User: Which surface of the target does this minibinder cover? The target is 2,3,4,5-tetrahydropyridine-2,6-dicarboxylate N-acetyltransferase from Planctomycetota.

Target sequence: MSFSRLLWKFAEIKRLSFARIRSKWFAVCGAAVGAKCLFGCKSRIDRPWTTKFGTRCVLEPDVWFDVVSDDAEIVVGDHVFIGRGTHLLISDGVSIGDHCLIGDGVVISDHKHNTFSGELIDGQGCSSDRITIGDGVLLCVGSVILQGVHIGEGAIVGPGAVVSQDVKPGSIVGSPPARMLGMREGNV

Starting binder: MSIKEFAEEFDKVKSEEEFKKLLEKFAKFLEENSDKLGMTSEDIASQLDQISRFYYAQFLFLQ

Predicted structure:
Amino acid sequence: MSFSRLLWKFAEIKRLSFARIRSKWFAVCGAAVGAKCLFGCKSRIDRPWTTKFGTRCVLEPDVWFDVVSDDAEIVVGDHVFIGRGTHLLISDGVSIGDHCLIGDGVVISDHKHNTFSGELIDGQGCSSDRITIGDGVLLCVGSVILQGVHIGEGAIVGPGAVVSQDVKPGSIVGSPPARMLGMREGNV
Amino acid sequence: MSIKEFAEEFDKVKSEEEFKKLLEKFAKFLEENSDKLGMTSEDIASQLDQISRFYYAQFLFLQ
Repeated sequence: MSFSRLLWKFAEIKRLSFARIRSKWFAVCGAAVGAKCLFGCKSRIDRPWTTKFGTRCVLEPDVWFDVVSDDAEIVVGDHVFIGRGTHLLISDGVSIGDHCLIGDGVVISDHKHNTFSGELIDGQGCSSDRITIGDGVLLCVGSVILQGVHIGEGAIVGPGAVVSQDVKPGSIVGSPPARMLGMREGNV
Repeated sequence: MSIKEFAEEFDKVKSEEEFKKLLEKFAKFLEENSDKLGMTSEDIASQLDQISRFYYAQFLFLQ
């Protein structure tokens, strides 16, 4: 085993140790955080008293719990992975069941998907709805979960899929692969 | 095999060889469902990388 490989492995252990300390820091700030959680660097939990984590949860770097209401409720179960740069935009609430795998760059928003009027949805009851995600759900890279969606246990949401309707337990939903729609003029 | 069942199996892994075999099984599961998921080969590789980061860290550090 090369000396460089050994040093790199020790650096990884150091990084994971800081992630453990960071999880305890958010607990000091008011979040409920179960044992053995790891929070990556630059992770943010706004209004942390609104958030509860079970045991063995992992937040990768740059995860943002963008909580815009003091009365919001975020409940994350046991053994949940949340990938890099995933953004939860929450005014009402979201629950995530045990053993969920949330990919990189996922967006979970209980606000309206497109607010063209500039209307604020915080504090307006009918403009946000709670999201529920059952146990053992996979949300693939770049998927988007919109307000009021209930995702049944064991469901799988494919990369980049925008989910605006409930997903039945055990089902697989996705977006179609890229397809050619035409060619630009002047080039073939 | 469900995502919860995969998670439970990853918790039971005791060697790097078992980890690789289970990761291959997960990869096959994604490949079998790739049309429904809209996944390219790159998407599958990306998802496996994320799963590997999560469970390998758990295997090394939290055990």

Model: The three-helix, 63-residue binder covers a surface made mostly of loops. It includes the target's hydrophobic Phe81, Leu101, Leu138 and Ile156, along with His79, His99 and charged residues such as Arg56, Glu60 and Asp104. All structures and outcomes here are computed, not measured.

User: Call the best design so far the reference. What does the first trial, I3L+Q50N+F54R, do?

Model: The binder's Ile3 touches target Leu101, Gly136, Leu138 and Ile156. Its Gln50 meets target Phe81, Gly103 and Asp104, and its Phe54 lies against target Val58, His79, Phe81 and Leu101. The combination is expected to hurt, so the start remains the reference. Arg54 hydrogen-bonds to the target's His79 backbone, but Asn50 loses a hydrogen bond to the Asp104 backbone, and Leu3 leaves Leu101 and Gly136. No single change can be blamed.

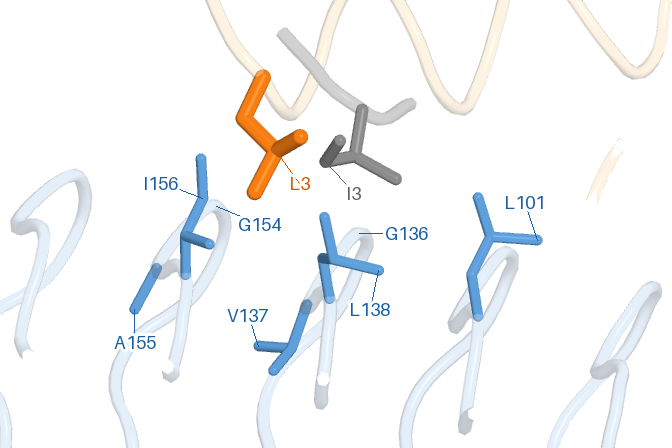
I3L near target Leu101, Leu138 and Ile156, with the old side chain gray, the new one orange and target residues blue. Throughout, dashed lines are the polar contacts of just the one model drawn; the description keeps to bonds found in a majority of the models.

User: What about F54K alone?

Model: This removes the ring lying against target Val58, His79, Phe81 and Leu101. It is predicted to boost binding greatly and becomes the reference. Lys54 keeps contact with Phe81 and hydrogen-bonds to the His79 backbone, while binder Lys4 gains a salt bridge to target Glu153. The site probably suits a slender chain ending in a charged donor. Arginine makes that backbone bond too, but its accompanying changes obscure its value.

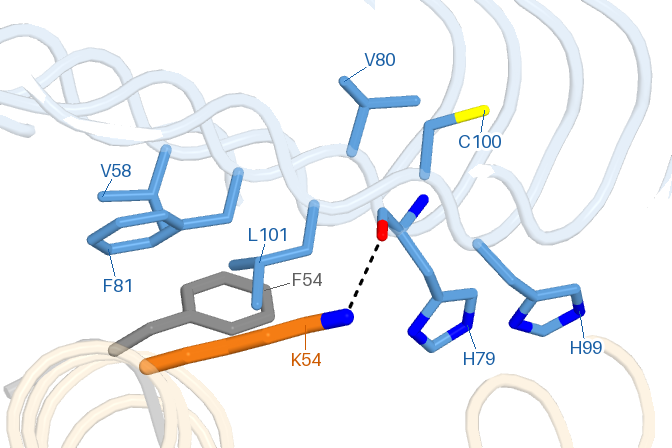
F54K beside target Val58, His79, Phe81 and Leu101.

User: And Q58D?

Model: Binder Gln58 hydrogen-bonds with target Arg56, including its backbone, and touches target Val58. The variant is a far poorer predicted binder. Asp58 has no lasting contact, probably because it is shorter and its side chain cannot donate a hydrogen bond.

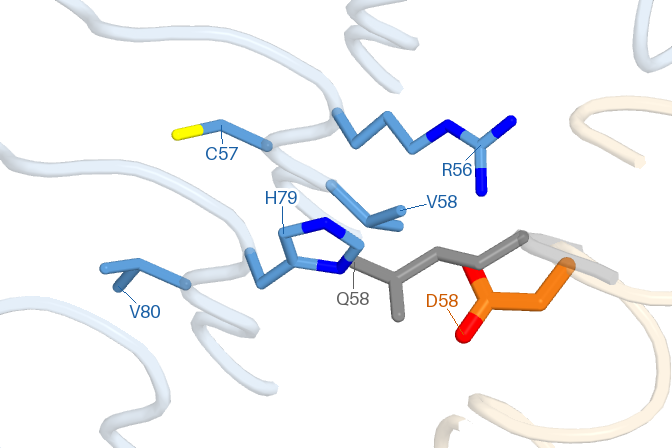
Q58D near target Arg56 and Val58.

User: How does E8D fare?

Model: Binder Glu8 rests against target His99. Shortening it is expected to hurt badly. Asp8 only grazes the histidine, and binder residues 3, 4 and 7 also lose contacts. Since the charge is unchanged, reduced reach or aspartate's weaker tendency to form helices may be responsible.

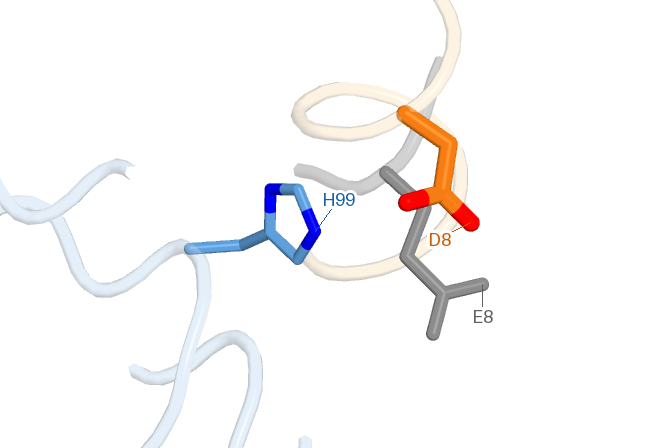
E8D beside target His99.

User: What happens with L37A+Q50N+L60F?

Model: Binder Leu37 touches target Ile156, Gly158 and Ile172, Gln50 meets target Gly103 and Asp104, and Leu60 has no consistent partner. Together the changes are predicted to diminish binding sharply. Phe60 reaches target Ile13 and Leu16, but Ala37 only skims the surface, and Asn50 shifts to target Phe81, losing the Asp104 backbone bond. Their separate effects are unresolved.

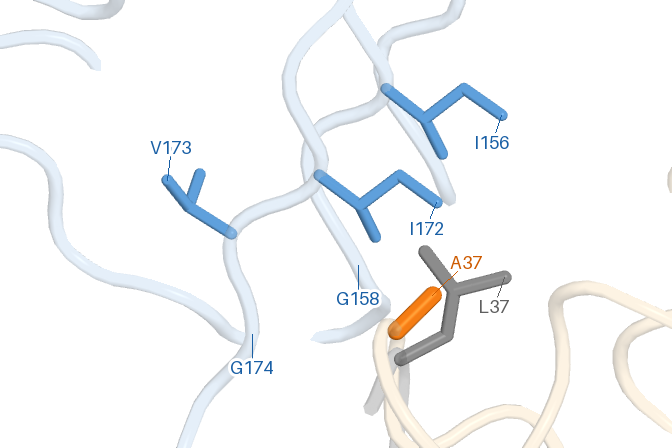
L37A near target Ile156, Gly158 and Ile172.

User: And D11A+S52T+F61V?

Model: Binder Asp11 touches target His79 and hydrogen-bonds to target His99. Ser52 has no regular contact, while Phe61 spans target Ile13, Leu16, Ser17 and Leu38. This is a much poorer predicted binder. Ala11 retains only His79, Val61 retains only Leu38, and Thr52 adds no contact. The lost hydrogen bond or the reduced packing could contribute.

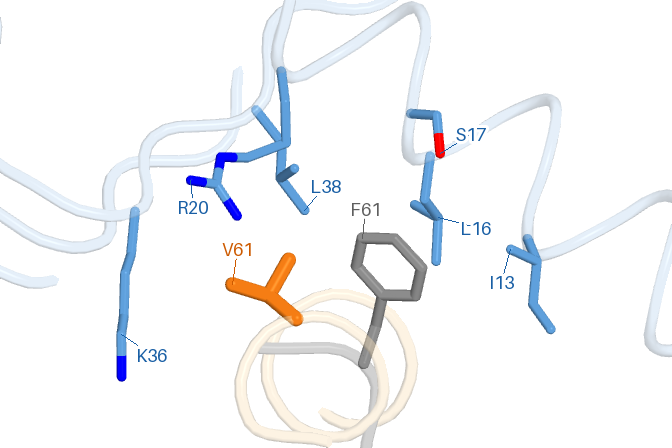
F61V near target Ile13, Leu16, Ser17 and Leu38.

User: What does A7L+F61V do?

Model: Binder Ala7, in the first helix, touches target His99 and Gly136, and Phe61 covers the patch just described. The pair is expected to help, and both changes carry forward. Leu7 adds contact with target Leu101, while Val61 touches only target Leu16. Better hydrophobic filling at position 7 is a plausible reason, though this trial does not isolate it.

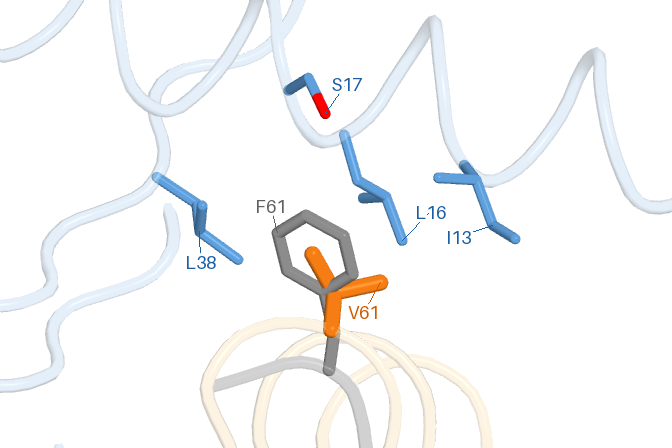
F61V beside target Ile13, Leu16, Ser17 and Leu38.

User: How about L7I+E8K+V61L?

Model: Binder Leu7 touches target His99, Leu101 and Gly136, Glu8 also meets His99, and Val61 meets target Leu16. These changes are predicted to diminish binding. All three new residues keep those partners, and Leu61 adds target Leu38, so their contacts do not explain the result. Isoleucine's branching or the charge reversal might matter.

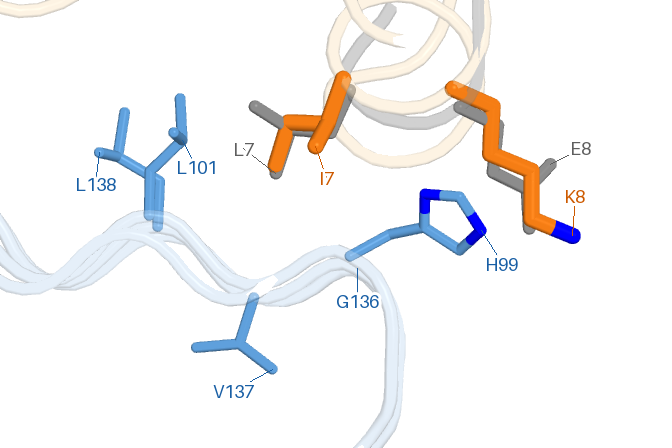
L7I+E8K near target His99, Leu101 and Gly136.

User: And L37A+Q47T+L62D?

Model: Binder Leu37 lies against target Ile156 and Ile172, Gln47 against target Leu138, and Leu62 against target Lys36. The result is a better predicted binder and the new reference. Asp62 forms salt bridges with target Lys36 and Arg56, Thr47 keeps Leu138, and Ala37 makes only glancing contact. Matching an acid to that basic patch is the likeliest benefit, but the changes are assessed only together.

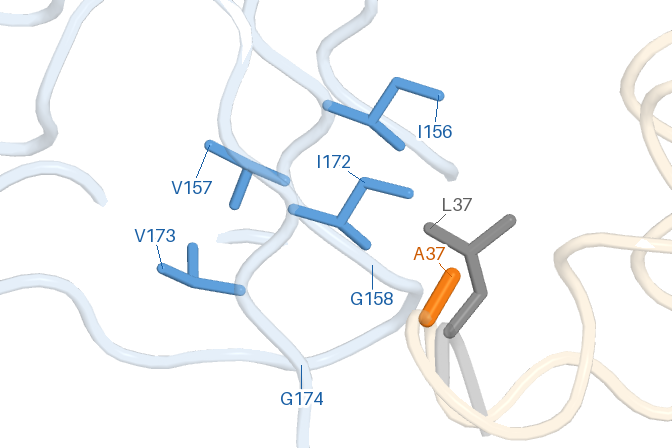
L37A beside target Ile156, Gly158 and Ile172.

User: What does Q50L do?

Model: Binder Gln50 now touches target Phe81, Gly103 and Asp104. Predicted binding is about the same, so the reference stays. Leu50 exchanges Asp104 for target Leu101, suggesting that polar and hydrophobic contacts roughly balance here.

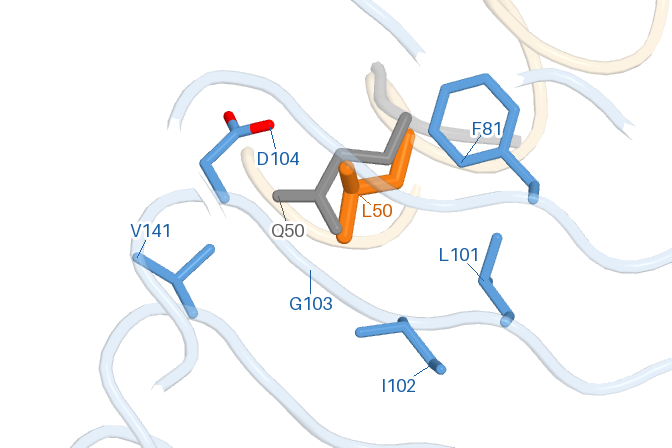
Q50L among target Phe81, Leu101, Gly103 and Asp104.

User: And K36R+Q50N+I51L?

Model: The binder's own Lys36 touches target Ile172, its Ile51 touches target Leu101, and Gln50 sits as before. The set is expected to make little difference and is not kept. Arg36 and Leu51 preserve their partners, while Asn50 retains only target Phe81. These positions seem to tolerate similar side chains.

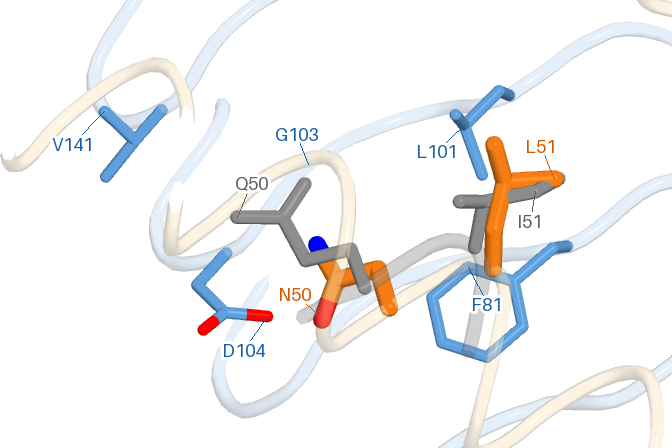
Q50N+I51L near target Phe81, Leu101 and Asp104.

User: How does K54M compare?

Model: Binder Lys54 hydrogen-bonds to the target's His79 backbone and leans on its Phe81. Methionine is expected to hurt. It keeps the Phe81 contact but lacks the bond and the charge, suggesting that a long, flexible chain is not enough.

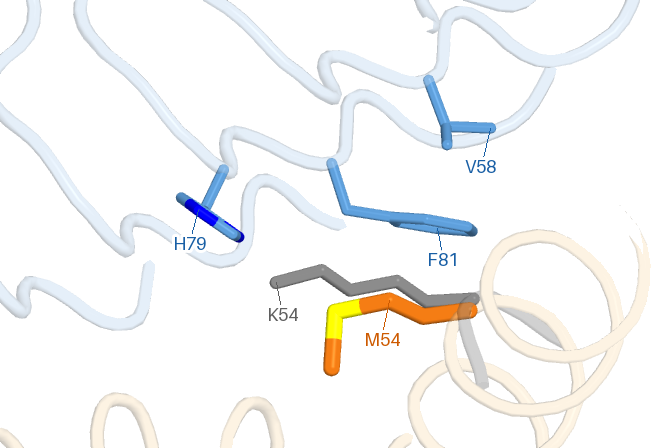
K54M beside target Val58, His79 and Phe81.

User: What about L7Y?

Model: Binder Leu7 sits among target His99, Leu101 and Gly136. Tyrosine is predicted to diminish binding greatly. It gains target Cys100 and a hydrogen bond to the Leu101 backbone but leaves Gly136, while binder Lys4 loses target Asp135 and Gly136. The larger ring may displace the first helix, at a cost the new bond cannot repay.

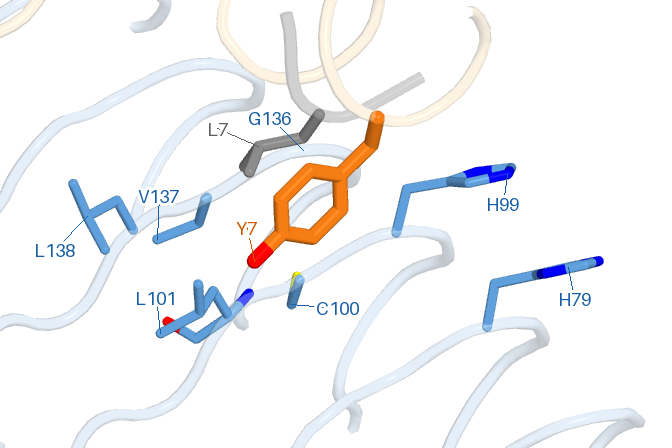
L7Y among target His99, Cys100, Leu101 and Gly136.

User: And Q50N+L60Y?

Model: Binder Gln50 meets target Phe81, Gly103 and Asp104, and Leu60 now touches target Leu16. Predicted binding hardly moves, and the reference stands. Asn50 keeps only Phe81, and Tyr60 stays on Leu16, where the ring apparently offers little extra.

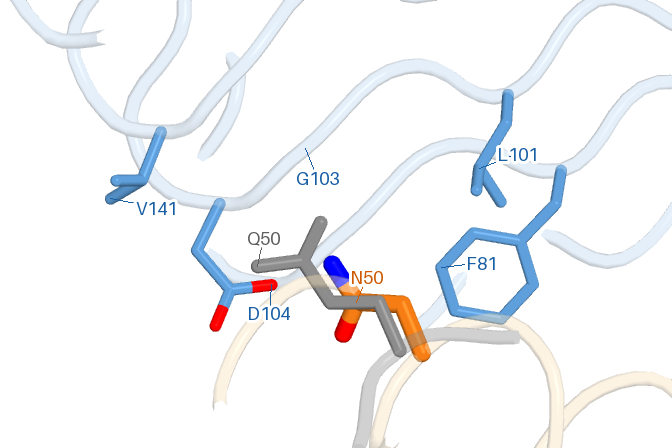
Q50N near target Phe81, Gly103 and Asp104.

User: What happens with K54E?

Model: This replaces the binder lysine that contacts the target's His79 backbone and Phe81. It gives a far poorer predicted binder. Glu54 still touches Phe81, but loses the hydrogen bond and lies close to target Glu60. Repulsion between the acids probably explains why it costs more than methionine.

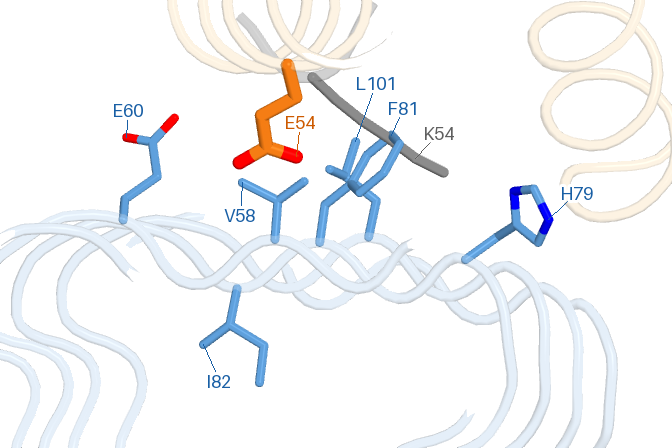
K54E near target Glu60, His79 and Phe81.

User: And K54Q?

Model: Binder Lys54 again starts against target His79 and Phe81. This change is expected to hurt. Gln54 keeps Phe81 but, although it can donate hydrogen bonds, makes none to His79. Lysine's reach, its charge or both seem to matter.

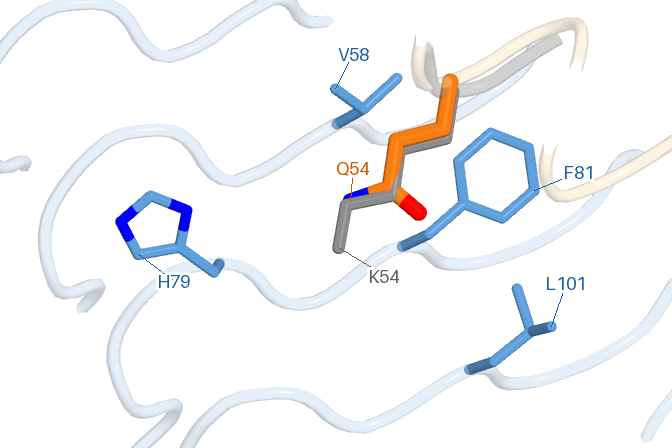
K54Q beside target His79, Phe81 and Leu101.

User: What does L7A+E8D do?

Model: Binder Leu7 touches target His99, Leu101 and Gly136, with Glu8 also on His99. The pair is predicted to diminish binding severely. Ala7 keeps only His99, Asp8 scarcely reaches it, and binder Lys4 loses contacts too. Shortening both probably loosens the first helix's fit, consistent with E8D alone.

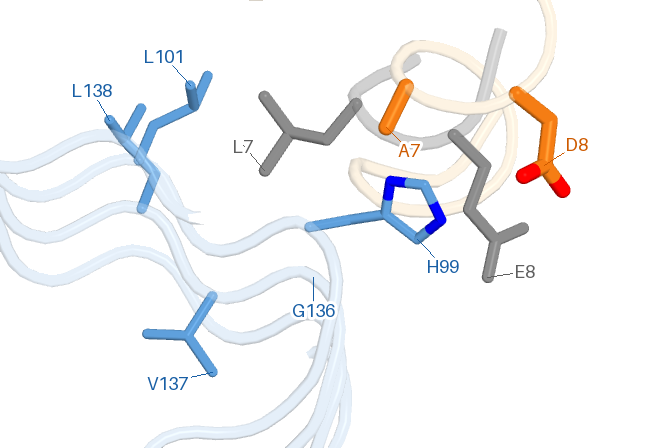
L7A+E8D near target His99, Leu101 and Gly136.

User: How about D11A+L30E+D62Y?

Model: Binder Asp11 touches target His79 and hydrogen-bonds to target His99, Leu30 brushes target Leu138, and Asp62 pairs with target Lys36 and Arg56. The variant is a much poorer predicted binder. It cannot be placed reliably on the target, so its contacts are unknown. Removing two polar anchors may contribute, and Glu30 might disturb the binder's fold.

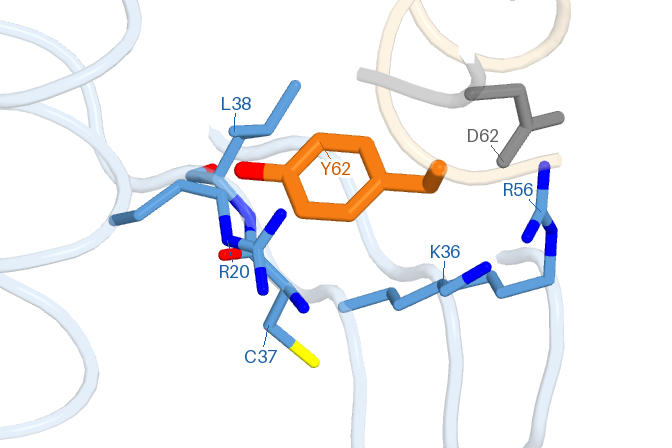
D62Y near target Lys36, Leu38 and Arg56, with the variant laid onto the reference's pose.

User: Which design is best overall?

Model: It is the one carrying A7L+L37A+Q47T+F54K+F61V+L62D, a far better predicted binder than the start, with a confidently modelled interface.

Final sequence: MSIKEFLEEFDKVKSEEEFKKLLEKFAKFLEENSDKAGMTSEDIASTLDQISRKYYAQFLVDQ

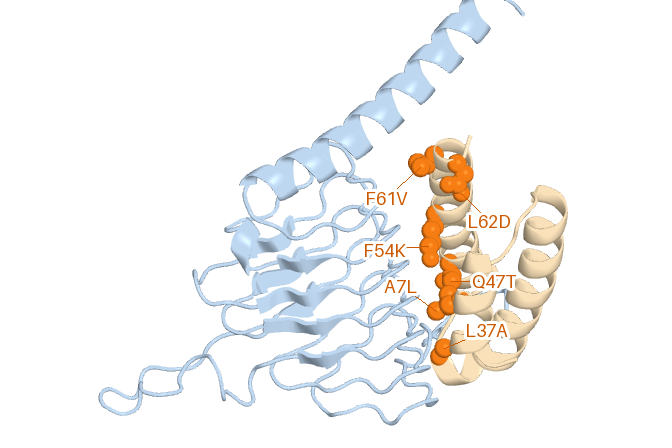
The whole final complex, with the target pale blue, the binder pale orange and side chains that differ from the start as orange spheres.

User: What does this target want from a binder?

Model: The predictions most clearly favor lysine at binder position 54, lying against target Phe81 and bonding to the target's His79 backbone. They also favor Gln58 for reaching the backbone of target Arg56, and Glu8 for reaching target His99. At position 7 they prefer a medium-sized hydrophobic residue, leucine, against target Leu101.

Evidence from combined changes supports Asp11 by the target's His79 and His99, and an acid at position 62 facing its Lys36 and Arg56. Binder Ile3, Phe29, Met39 and Ile51 supply hydrophobic contacts, and Arg53 pairs with target Glu60 and Asp104, though none of these is changed alone. Position 50 appears tolerant.

The predictions disfavor shortening positions 8 or 58 to aspartate, placing tyrosine at 7, and replacing Lys54 with a neutral residue or, above all, an acid beside target Glu60.